Designing a minibinder against a beta-lactamase-related protein

The target is a beta-lactamase-related domain-containing protein, possibly just one domain of it.

Target sequence: MKNTIMDRIVSLQSENDFSGTVLVKESENALIDRSFGYANRAEAINNQSGTRYGIASGCKLFTAIAICKLVEEKKLSFDSKLKDCLDVKFPHFDDNVTVHHLLTHTSGVPDYFDEEVMDDFEELWIKTPMYHIRTLKDFLPLFQNEPMKNPPGEGFSYNNSGYILLGLIVEQASGLPFTDYVEEHIFKKAEMVDSGYFSFDSLPERTAWGYIDHSDGTWKTNMYSLPAKGGSDGGAYVTVTDMSLLWESLMNHQILSKEMTDRLLTAHVQVKEGSYYGYGIWINKKDETVSKYHVMGYDPGVSFHSAYYPDDSRIVVVCSNKSSGAYKIMAAIEDEWTKVTNR

The binder is a helical protein of 90 residues with this starting sequence: SKPLIEILSTQEERLIFLYDTGNFSQLKFALKSFIKELRKSGSPEYEELIELMEELLEELEEDKDSKEIEKAMKELLKEFEKAEEEERKK

In silico complex, binder last:
């Protein structure tokens, strides 16, 4: 099994020039821990097991865990109204928007990340240069005065501004900057010693740059496509080992109580057939049984997938510092497991 | 050609991400944008890819049921893989 999965991964790397790190764990055993390509192309520094990667939206899970911790501490409720959670005013928002709506992507608040931004992330930052985005409040001018997209509770609509708002709520309720709260109360507690929210102007050692490849064979980093520092909707950095520690600590109730973990992992809203959203987490069901819990992220220069498989406590973490690659690696691993399991 | 394979793979993973996250509004926009880009190239070798993207776009705009959309998405992904393989031969 281990060699068969490894052969598939090597084949995909050869076909698609995968750049990043793949971790496959079964129980406490790392079956695969393999790196490919450069973490830094200019200096010819290889990706390695300890390389720190941006994970884009994969970090929404950390935001949801932070909210759940504050609910456990009775500093917040899932039914708390957005208007009562922050001192900032939103002139066109519905008063009925709740923390639960924000967590489940059912709030209907305007999103700073509109349809046209997905073609050219740099265009989002023309009016507000990305190096001005260093705190969560720096996002507010992008959406604070916009009208609601939908009434709250009407259905699933993936929303980055909703998770910016959750980060602001964490700051208000805890008295800490959002990134400090996550690092101190989630990463430190899970022993994720290499993970954090790093600014482009002060990256620690062993941090991969994200790369955007062009059709003429040139490339650039993603530094102009993203905020200078990530936050509650995207842009944390992890190692593959640290992400596996997050899964293990979460599922063993070392971060949240059993009851709150169950609440986070509940399929609160259906996204499409067989796919649900909990709090900050995607949930796939086969028949009525959860087949996996997972997170994913895409940005220019970032491709990320990670999953926990509850049937046998397997963990997969795939980090890439290119705009693609993690999906196909994850799919190949799952395909090989299907062949073995369905003997 | 590795640079063209990278462009195809990036667009494929973008579409997969938007489909998997249920962001059908952005999925429709991404489909329109990539169809326009491929048509500007003038290359006839991408006509089947364009046709499958147009088929998926039409089903999304008509709010077809989830099984029809899933089938169209699977056929589109097969064509992405075929197009990537053809680029590797060059």
């Amino acid at each position: 099994m281990k060699n068969t999965i490894m052969d598939r991964i090597v084949s995909l790397q050869s076909e698609n020039d995968f750049s990043g790190t793949v971790l496959v764990k079964e129980s406490e055993n790392a079956l695969i821990d393999r790196s490919f390509g450069y973490a830094n192309r200019a200096e010819a520094i290889n990706n390695q097991s300890g390389t720190r990667y941006g994970i884009a939206s994969g970090c929404k899970l950390f935001t949801a865990i932070a909210i759940c911790k504050l609910v456990e501490e009775k500093k917040l409720s899932f039914d708390s109204k957005l208007k009562d959670c922050l001192d900032v005013k939103f002139p066109h928002f519905d008063d009925n928007v709740t923390v639960h709506h924000l967590l489940t992507h059912t709030s209907g608040v305007p999103d700073y990340f509109d349809e046209e931004v997905m073609d050219d992330f740099e265009e989002l930052w023309i009016k507000t240069p990305m190096y001005h985005i260093r705190t969560l409040k720096d996002f507010l001018p992008l959406f604070q005065n916009e009208p609601m997209k939908n009434p709250p509770g009407e259905g699933f609509s993936y929303n980055n501004s909703g998770y910016i708002l959750l980060g602001l709520i964490v700051e208000q309720a805890s008295g800490l900057p959002f990134t400090d709260y996550v690092e101190e109360h989630i990463f430190k507690k899970a022993e994720m010693v290499d993970s954090g929210y790093f600014s482009f102007d002060s990256l620690p050692e062993r941090t991969a740059w994200g790369y955007i490849d062009h059709s003429d064979g040139t490339w650039k980093t993603n530094m102009y496509s993203l905020p200078a520092k990530g936050g509650s909707d995207g842009g944390a950095y992890v190692t593959v080992t640290d992400m596996s520690l997050l899964w293990e600590s979460l599922m063993n109730h070392q971060i949240l109580s059993k009851e709150m973990t169950d609440r986070l992992l509940t399929a609160h809203v259906q996204v499409k057939e067989g796919s649900y959203y909990g709090y900050g987490i995607w949930i796939n069901k086969k028949d009525e049984t959860v087949s996996k819990y997972h997170v994913m992220g895409y940005d220019p220069g970032v491709s990320f997938h990670s999953a926990y498989y509850p049937d046998d406590s397997r963990i997969v973490v795939v980090c890439s510092n290119k705009s693609s690659g993690a999906y196909k690696i994850m799919a190949a691993i799952e395909d090989e497991w299907t062949k073995v399991t369905n003997r | 050609s590795k640079p063209l394979i990278e462009i195809l793979s990036t667009q494929e993973e973008r579409l997969i991400f938007l489909y998997d996250t249920g962001n059908f509004s952005q999925l429709k926009f991404a489909l329109k944008s990539f169809i326009k880009e491929l048509r500007k190239s003038g290359s006839p070798e991408y006509e089947e890819l364009i046709e499958l993207m147009e088929e998926l776009l039409e089903e999304l705009e008509e709010d077809k049921d989830s099984k029809e959309i899933e089938k169209a998405m699977k056929e589109l992904l097969k064509e992405f893989e075929k197009a990537e393989e053809e680029e590797r031969k060059k």

The site on the target includes an acidic stretch (D114, E115, E116, D119), aromatic and nonpolar side chains (M118, Y158, W282, M296, Y298, Y327), the lysines K272, K322 and K328, and polar segments at E15–D17, D213–G217 and S323–G325. The binder meets it mainly with helices 1 and 2, and partly with helix 4.

All structures and outcomes here are computed predictions, not measurements. Each mutant is built from and compared with the reference, the best design so far, which is initially the starting sequence. Edits always refer to the binder.

1. Is S9E+R14K+E81V predicted to give the target a stronger partner than the starting design? Yes, a stronger one. In helix 1, E9 rests against target N16, which the shorter serine only grazed. K14 does what arginine did: it pairs with target D119, hydrogen-bonds to the M118 backbone and lies against M118 and Y298. V81, in helix 4, gives up a salt bridge to target K328, so that link appears dispensable. No edit can be credited alone, and all three carry forward into the new reference.

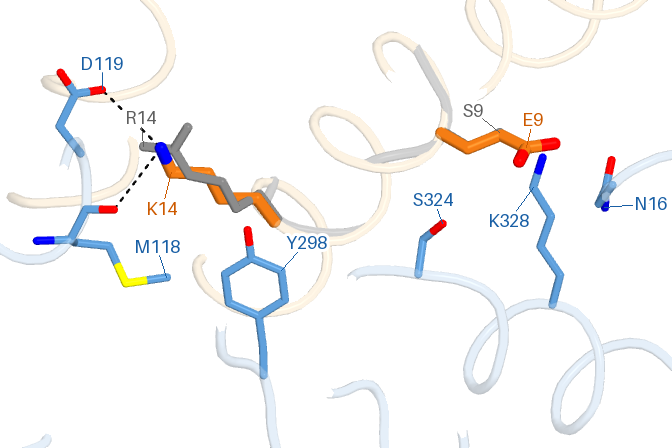
R14K and S9E beside target N16, M118, D119 and Y298, with old side chains gray, new ones orange and target residues blue. In every panel, a dashed line is a polar contact in that particular model; only those that persist from model to model count as bonds in the text.

2. Does K14R+G22V improve predicted binding? No, it is a large regression. The restored arginine touches target Y298 but loses the lysine's links to D119 and M118. V22, in the loop after helix 1, contacts target V271, while binder F17 and D20 lose contact with target G297 and M296. Since arginine reached D119 in the starting design, the fault may lie with the branched valine restricting a turn that glycine left flexible.

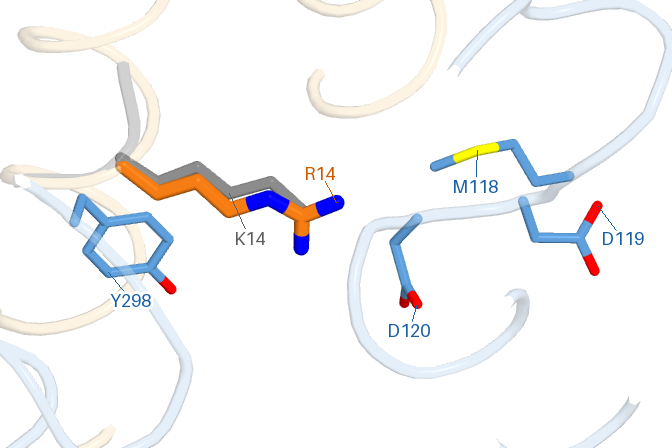
K14R with target M118, D119, D120 and Y298.

3. Does S33K+R88Y weaken the modelled interaction? Yes, greatly. In helix 2, K33 trades serine's hydrogen bond to target D119 for a salt bridge to D120. In helix 4, Y88 still touches target E15 but lacks arginine's hydrogen bonds to the E15 backbone and N16. Binder K14 and L18 also lose links to target M118. The new charge pair evidently does not make up for the rest.

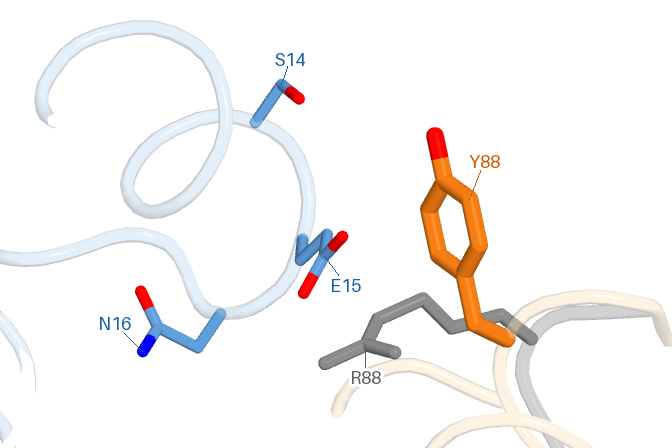
R88Y with target S14, E15 and N16.

4. Should E6S+I7P+K14R make a stronger partner than the reference? No, a weaker one is predicted. S6 loses the salt bridge to target K322, P7 touches H214 instead of S215, and R14 keeps M118 but loses D119 and Y298. Proline lacks the backbone NH that helical hydrogen bonding uses, so it may disturb helix 1. Farther along, binder D20 loses its pairing with target K272.

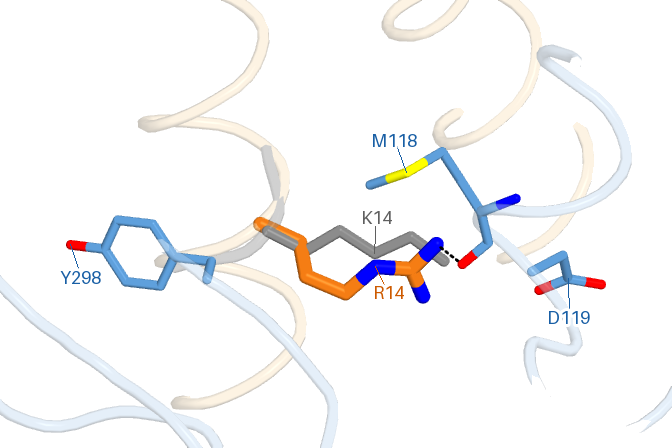
K14R with target M118, D119 and Y298.

5. Is E6L+R88M an improvement in computed binding? No, a regression. L6 touches target N16 and escapes the nearby negative charges of D17 and D213, but cannot pair with K322. M88 stays against target E15 without arginine's hydrogen bonds. Nonpolar side chains seem a poor exchange at this polar edge of the site, though their separate costs are unknown.

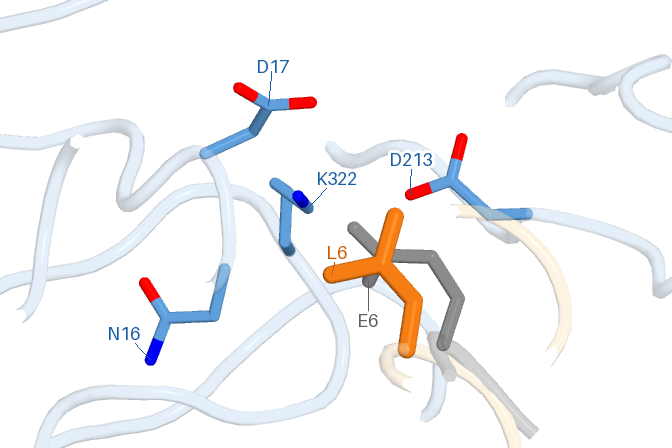
E6L with target N16, D17, D213 and K322.

6. Is E6Q+I7K+F29Y expected to weaken the interaction? Yes, it is. Neutral Q6 lies against target D213 with no salt bridge to K322, and K7 loses isoleucine's contact with S215. In helix 2, Y29 covers target E115, E116 and D119 just as phenylalanine did. The visible losses are in helix 1, although the added hydroxyl could have a cost too.

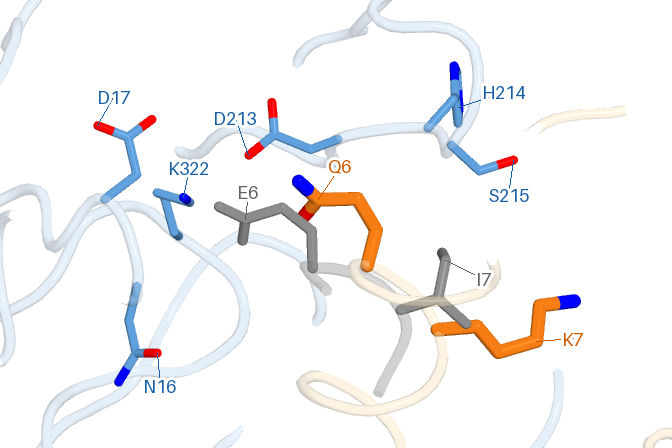
E6Q and I7K with target D17, D213, S215 and K322.

7. Does E9R+E13Q+I16A offer the target a stronger partner? No, it is predicted to be far weaker, and the binder cannot be placed reliably. In the reference, E13 hydrogen-bonds to target S303 and the G325 backbone, E13 and I16 both lie against Y327, and E9 touches N16. Removing two negative charges and a nonpolar side chain from this face of helix 1 plausibly undoes its anchoring, but there are no dependable new contacts to examine.

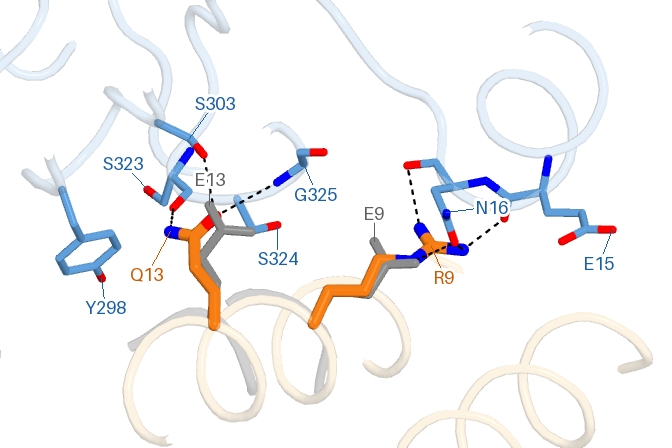
E13Q and E9R with target N16, S303, S324 and G325.

8. Does E12N+N23D improve modelled binding? No, it falls sharply. N12, in helix 1, loses the salt bridge to target K328. In the loop, D23 settles against target Y158, which asparagine only brushed, while binder T21 loses Y158 and binder K14 and L18 lose links to M118. The missing charge pair could be responsible, as could a carboxylate placed beside an aromatic ring and near the acidic stretch.

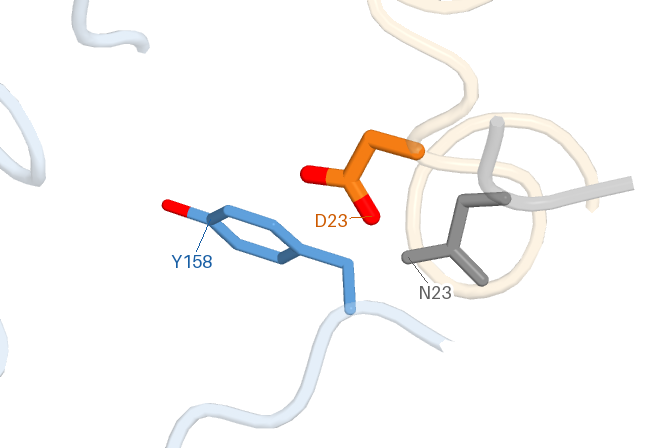
N23D with target Y158.

9. Does N23Q+E59A weaken the predicted interaction? No, the interaction tightens. Glutamine keeps asparagine's neutral amide and adds a methylene, and Q23 now rests on target Y158. Position 59, in helix 3, has no lasting target contact before or after, though alanine could help by favoring the helix. Binder Q26 loses its links to target F113, D114 and M118, which suggests they are not essential. Both edits carry forward, and this mutant becomes the reference.

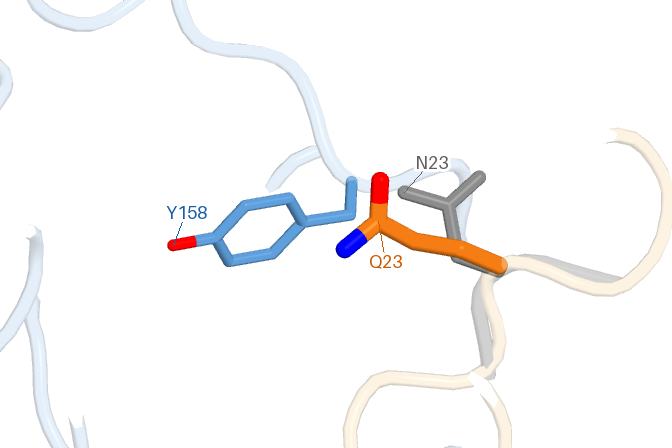
N23Q with target Y158.

10. Would P3A+S66E be a stronger partner than the reference? No, it is computed to be about equivalent. At the start of helix 1, A3 keeps target S215 but loses G217. In helix 4, E66 reaches target K272 and E273 and hydrogen-bonds to the E273 backbone, but also brings two negative charges together. These effects may cancel, or each may be minor. The reference stands.

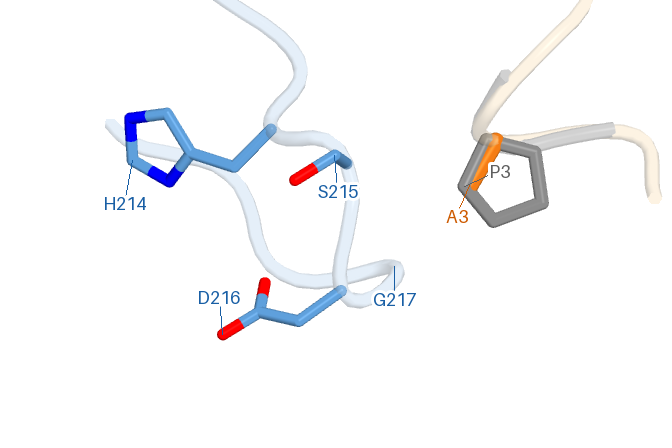
P3A with target H214, S215, D216 and G217.

11. Does L18E+R88T represent better predicted binding? No, a large regression. Leucine in helix 1 lay against target M118, whereas E18 makes no stable contact; a carboxylate is a poor match for methionine among acidic neighbors. The short T88 loses target E15 and N16 altogether. A new salt bridge between binder E9 and target K328 does not rescue the mutant.

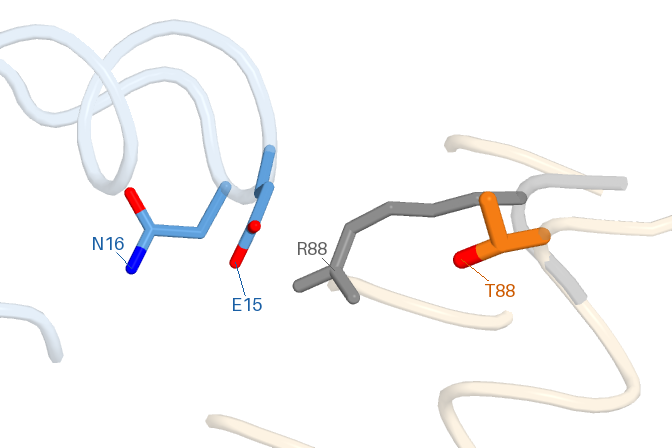
R88T with target E15 and N16.

12. Does D20G+F29M weaken the computed interaction? Yes, by a wide margin. G20 has no side chain to pair with target K272 or touch M296, and glycine may loosen the end of helix 1. M29 retains only target E116 from the patch that the phenyl ring covered. Losses spread to binder T10, L18 and S33, suggesting a broadly poorer fit.

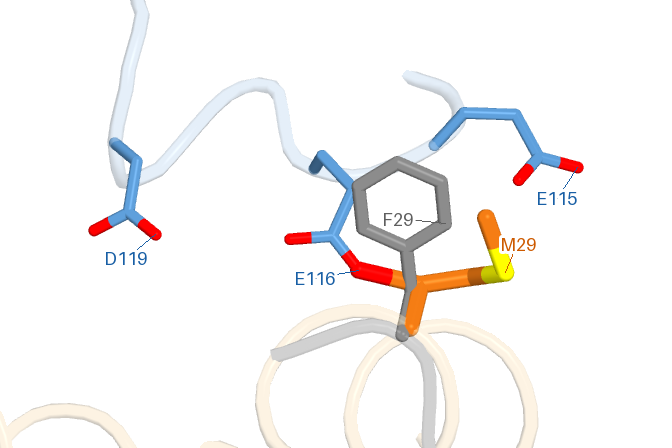
F29M with target E115, E116 and D119.

13. Is E6N+F17W modelled as a stronger partner? No, a roughly equivalent one, so neither edit is kept. N6 stays against target D213 but loses the K322 salt bridge. In helix 1, the larger ring of W17 keeps target M296, G297 and Y298, reaches S57 and Y158, and leaves M118. There seems to be room for tryptophan, and the K322 pairing is either dispensable or compensated here.

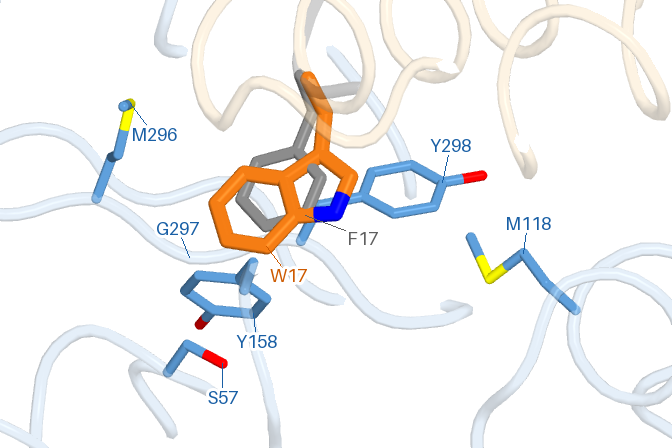
F17W with target S57, M118, Y158, M296, G297 and Y298.

14. Does K2M+Q26K+F34L improve binding in the prediction? No, binding is about the same, and the reference stays. Positions 2 and 34 remain without a settled target contact. In helix 2, Q26 touched only target E115, while K26 adds a salt bridge to D111, a hydrogen bond to the F113 backbone and contact with D114 and M118. Lysine suits this acidic surface, but binder D20 loses its salt bridge to target K272, possibly offsetting any benefit.

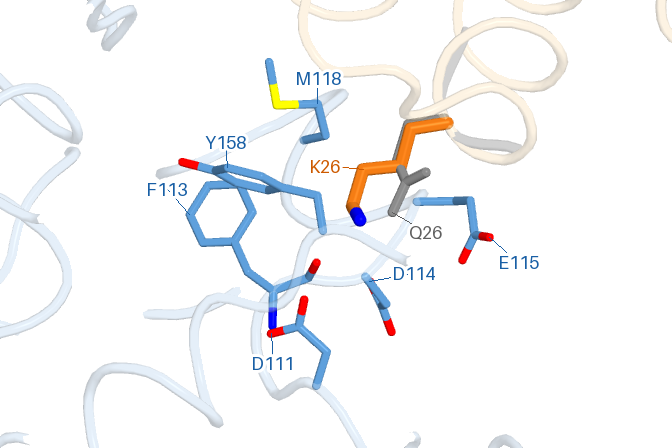
Q26K with target D111, F113, D114, E115 and M118.

15. Is P3S+E13Q+F17H predicted to weaken the interaction? Yes, severely. S3 gains a hydrogen bond to the target's S215 backbone but loses G217. Q13 keeps its bond to the G325 backbone and touches K328, yet loses S303 and Y327. The smaller, more polar H17 holds M296 and Y298 but not M118 or G297. Binder K14, L18 and D20 also shed contacts, so the middle of helix 1 probably sits less well.

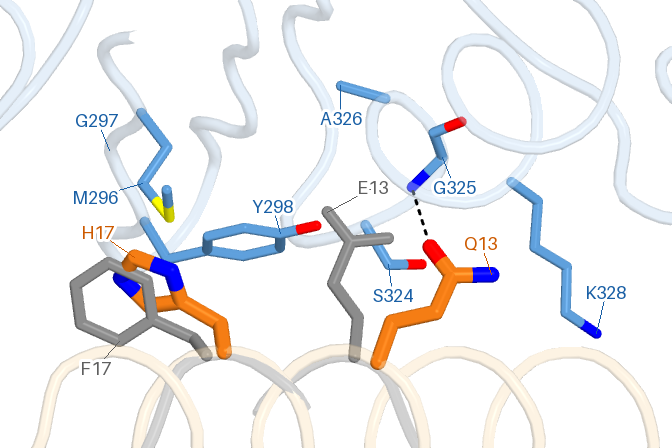
E13Q and F17H with target M296, Y298, S324, G325 and K328.

16. Does E13F+Y19M+R88Q give the target a stronger partner? No, the prediction is far weaker, with no trustworthy binding arrangement. F13 cannot accept the hydrogen bonds that glutamate took from target S303 and G325. M19 replaces a helix 1 ring that lay against target K272, and Q88 replaces the arginine bonded to E15 and N16. Any of these could contribute.

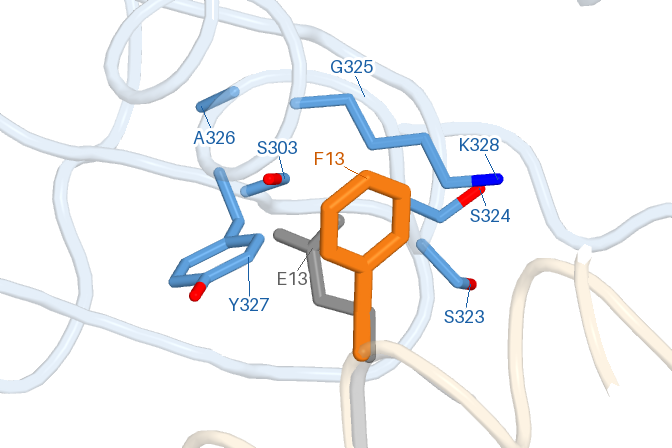
E13F, with the mutant overlaid on the reference's pose, beside target S303, S324, G325 and Y327.

17. Is Q23M+F29H an improvement in expected binding? No, a regression. M23 touches target Y158 as glutamine did. H29 keeps target D119 but loses E115 and E116, and binder S25 loses its hydrogen bond to E115. The smaller ring may support helix 2 less well, though the loss of the amide at 23 could also matter.

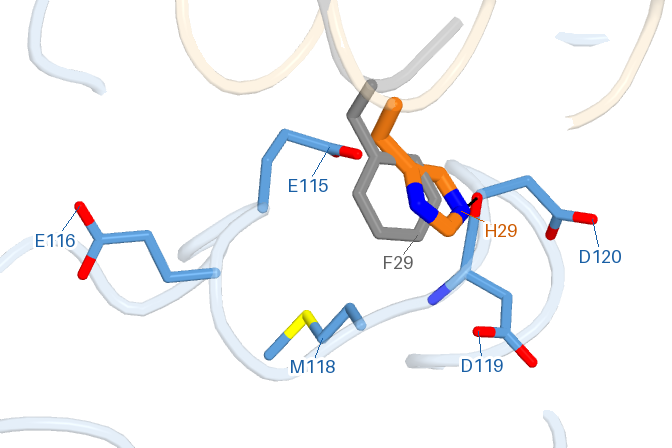
F29H with target E115, E116 and D119.

The best design is mutant 9, which carries S9E+R14K+N23Q+E59A+E81V. It is predicted to bind far better than the starting design, with a confidently modelled interface.

Final sequence: SKPLIEILETQEEKLIFLYDTGQFSQLKFALKSFIKELRKSGSPEYEELIELMEELLEALEEDKDSKEIEKAMKELLKEFVKAEEEERKK

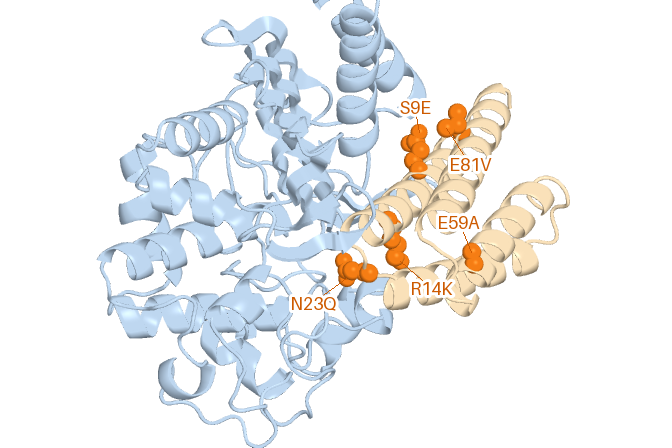
The final complex, with the target pale blue, the binder pale orange and side chains that differ from the start as orange spheres.

What does this target want from a binder? Every mutant combines edits, so the preferences of single positions are inferences. The predictions favor a helix 1 that mixes polar anchors with nonpolar packing. Binder E13 supplies a carboxylate for target S303 and the G325 backbone, and every mutant replacing it fares far worse. Position 17 suits a large aromatic, phenylalanine or perhaps tryptophan, over target M296 and Y298, flanked by nonpolar I16 on target Y327 and L18 on target M118. Binder K14, E12 and D20 complement target D119, K328 and K272, while the need for an acid at 6 is less certain.

Beyond helix 1, the predictions favor a neutral glutamine at 23 against target Y158, phenylalanine at 29 across target E115, E116 and D119, a small hydrogen-bonding serine at 33, and arginine at 88 for target E15 and N16. Binder positions 3, 26 and 66 appear more tolerant.

The predictions argue against proline or glycine substitutions within helix 1, a branched residue at 22, acids at 18 or 23, histidine at 17 or 29, and giving up the hydrogen bonds at 13 or 88. They favor preserving this arrangement over adding contacts at its edges, since a new salt bridge alone is no assurance of better binding.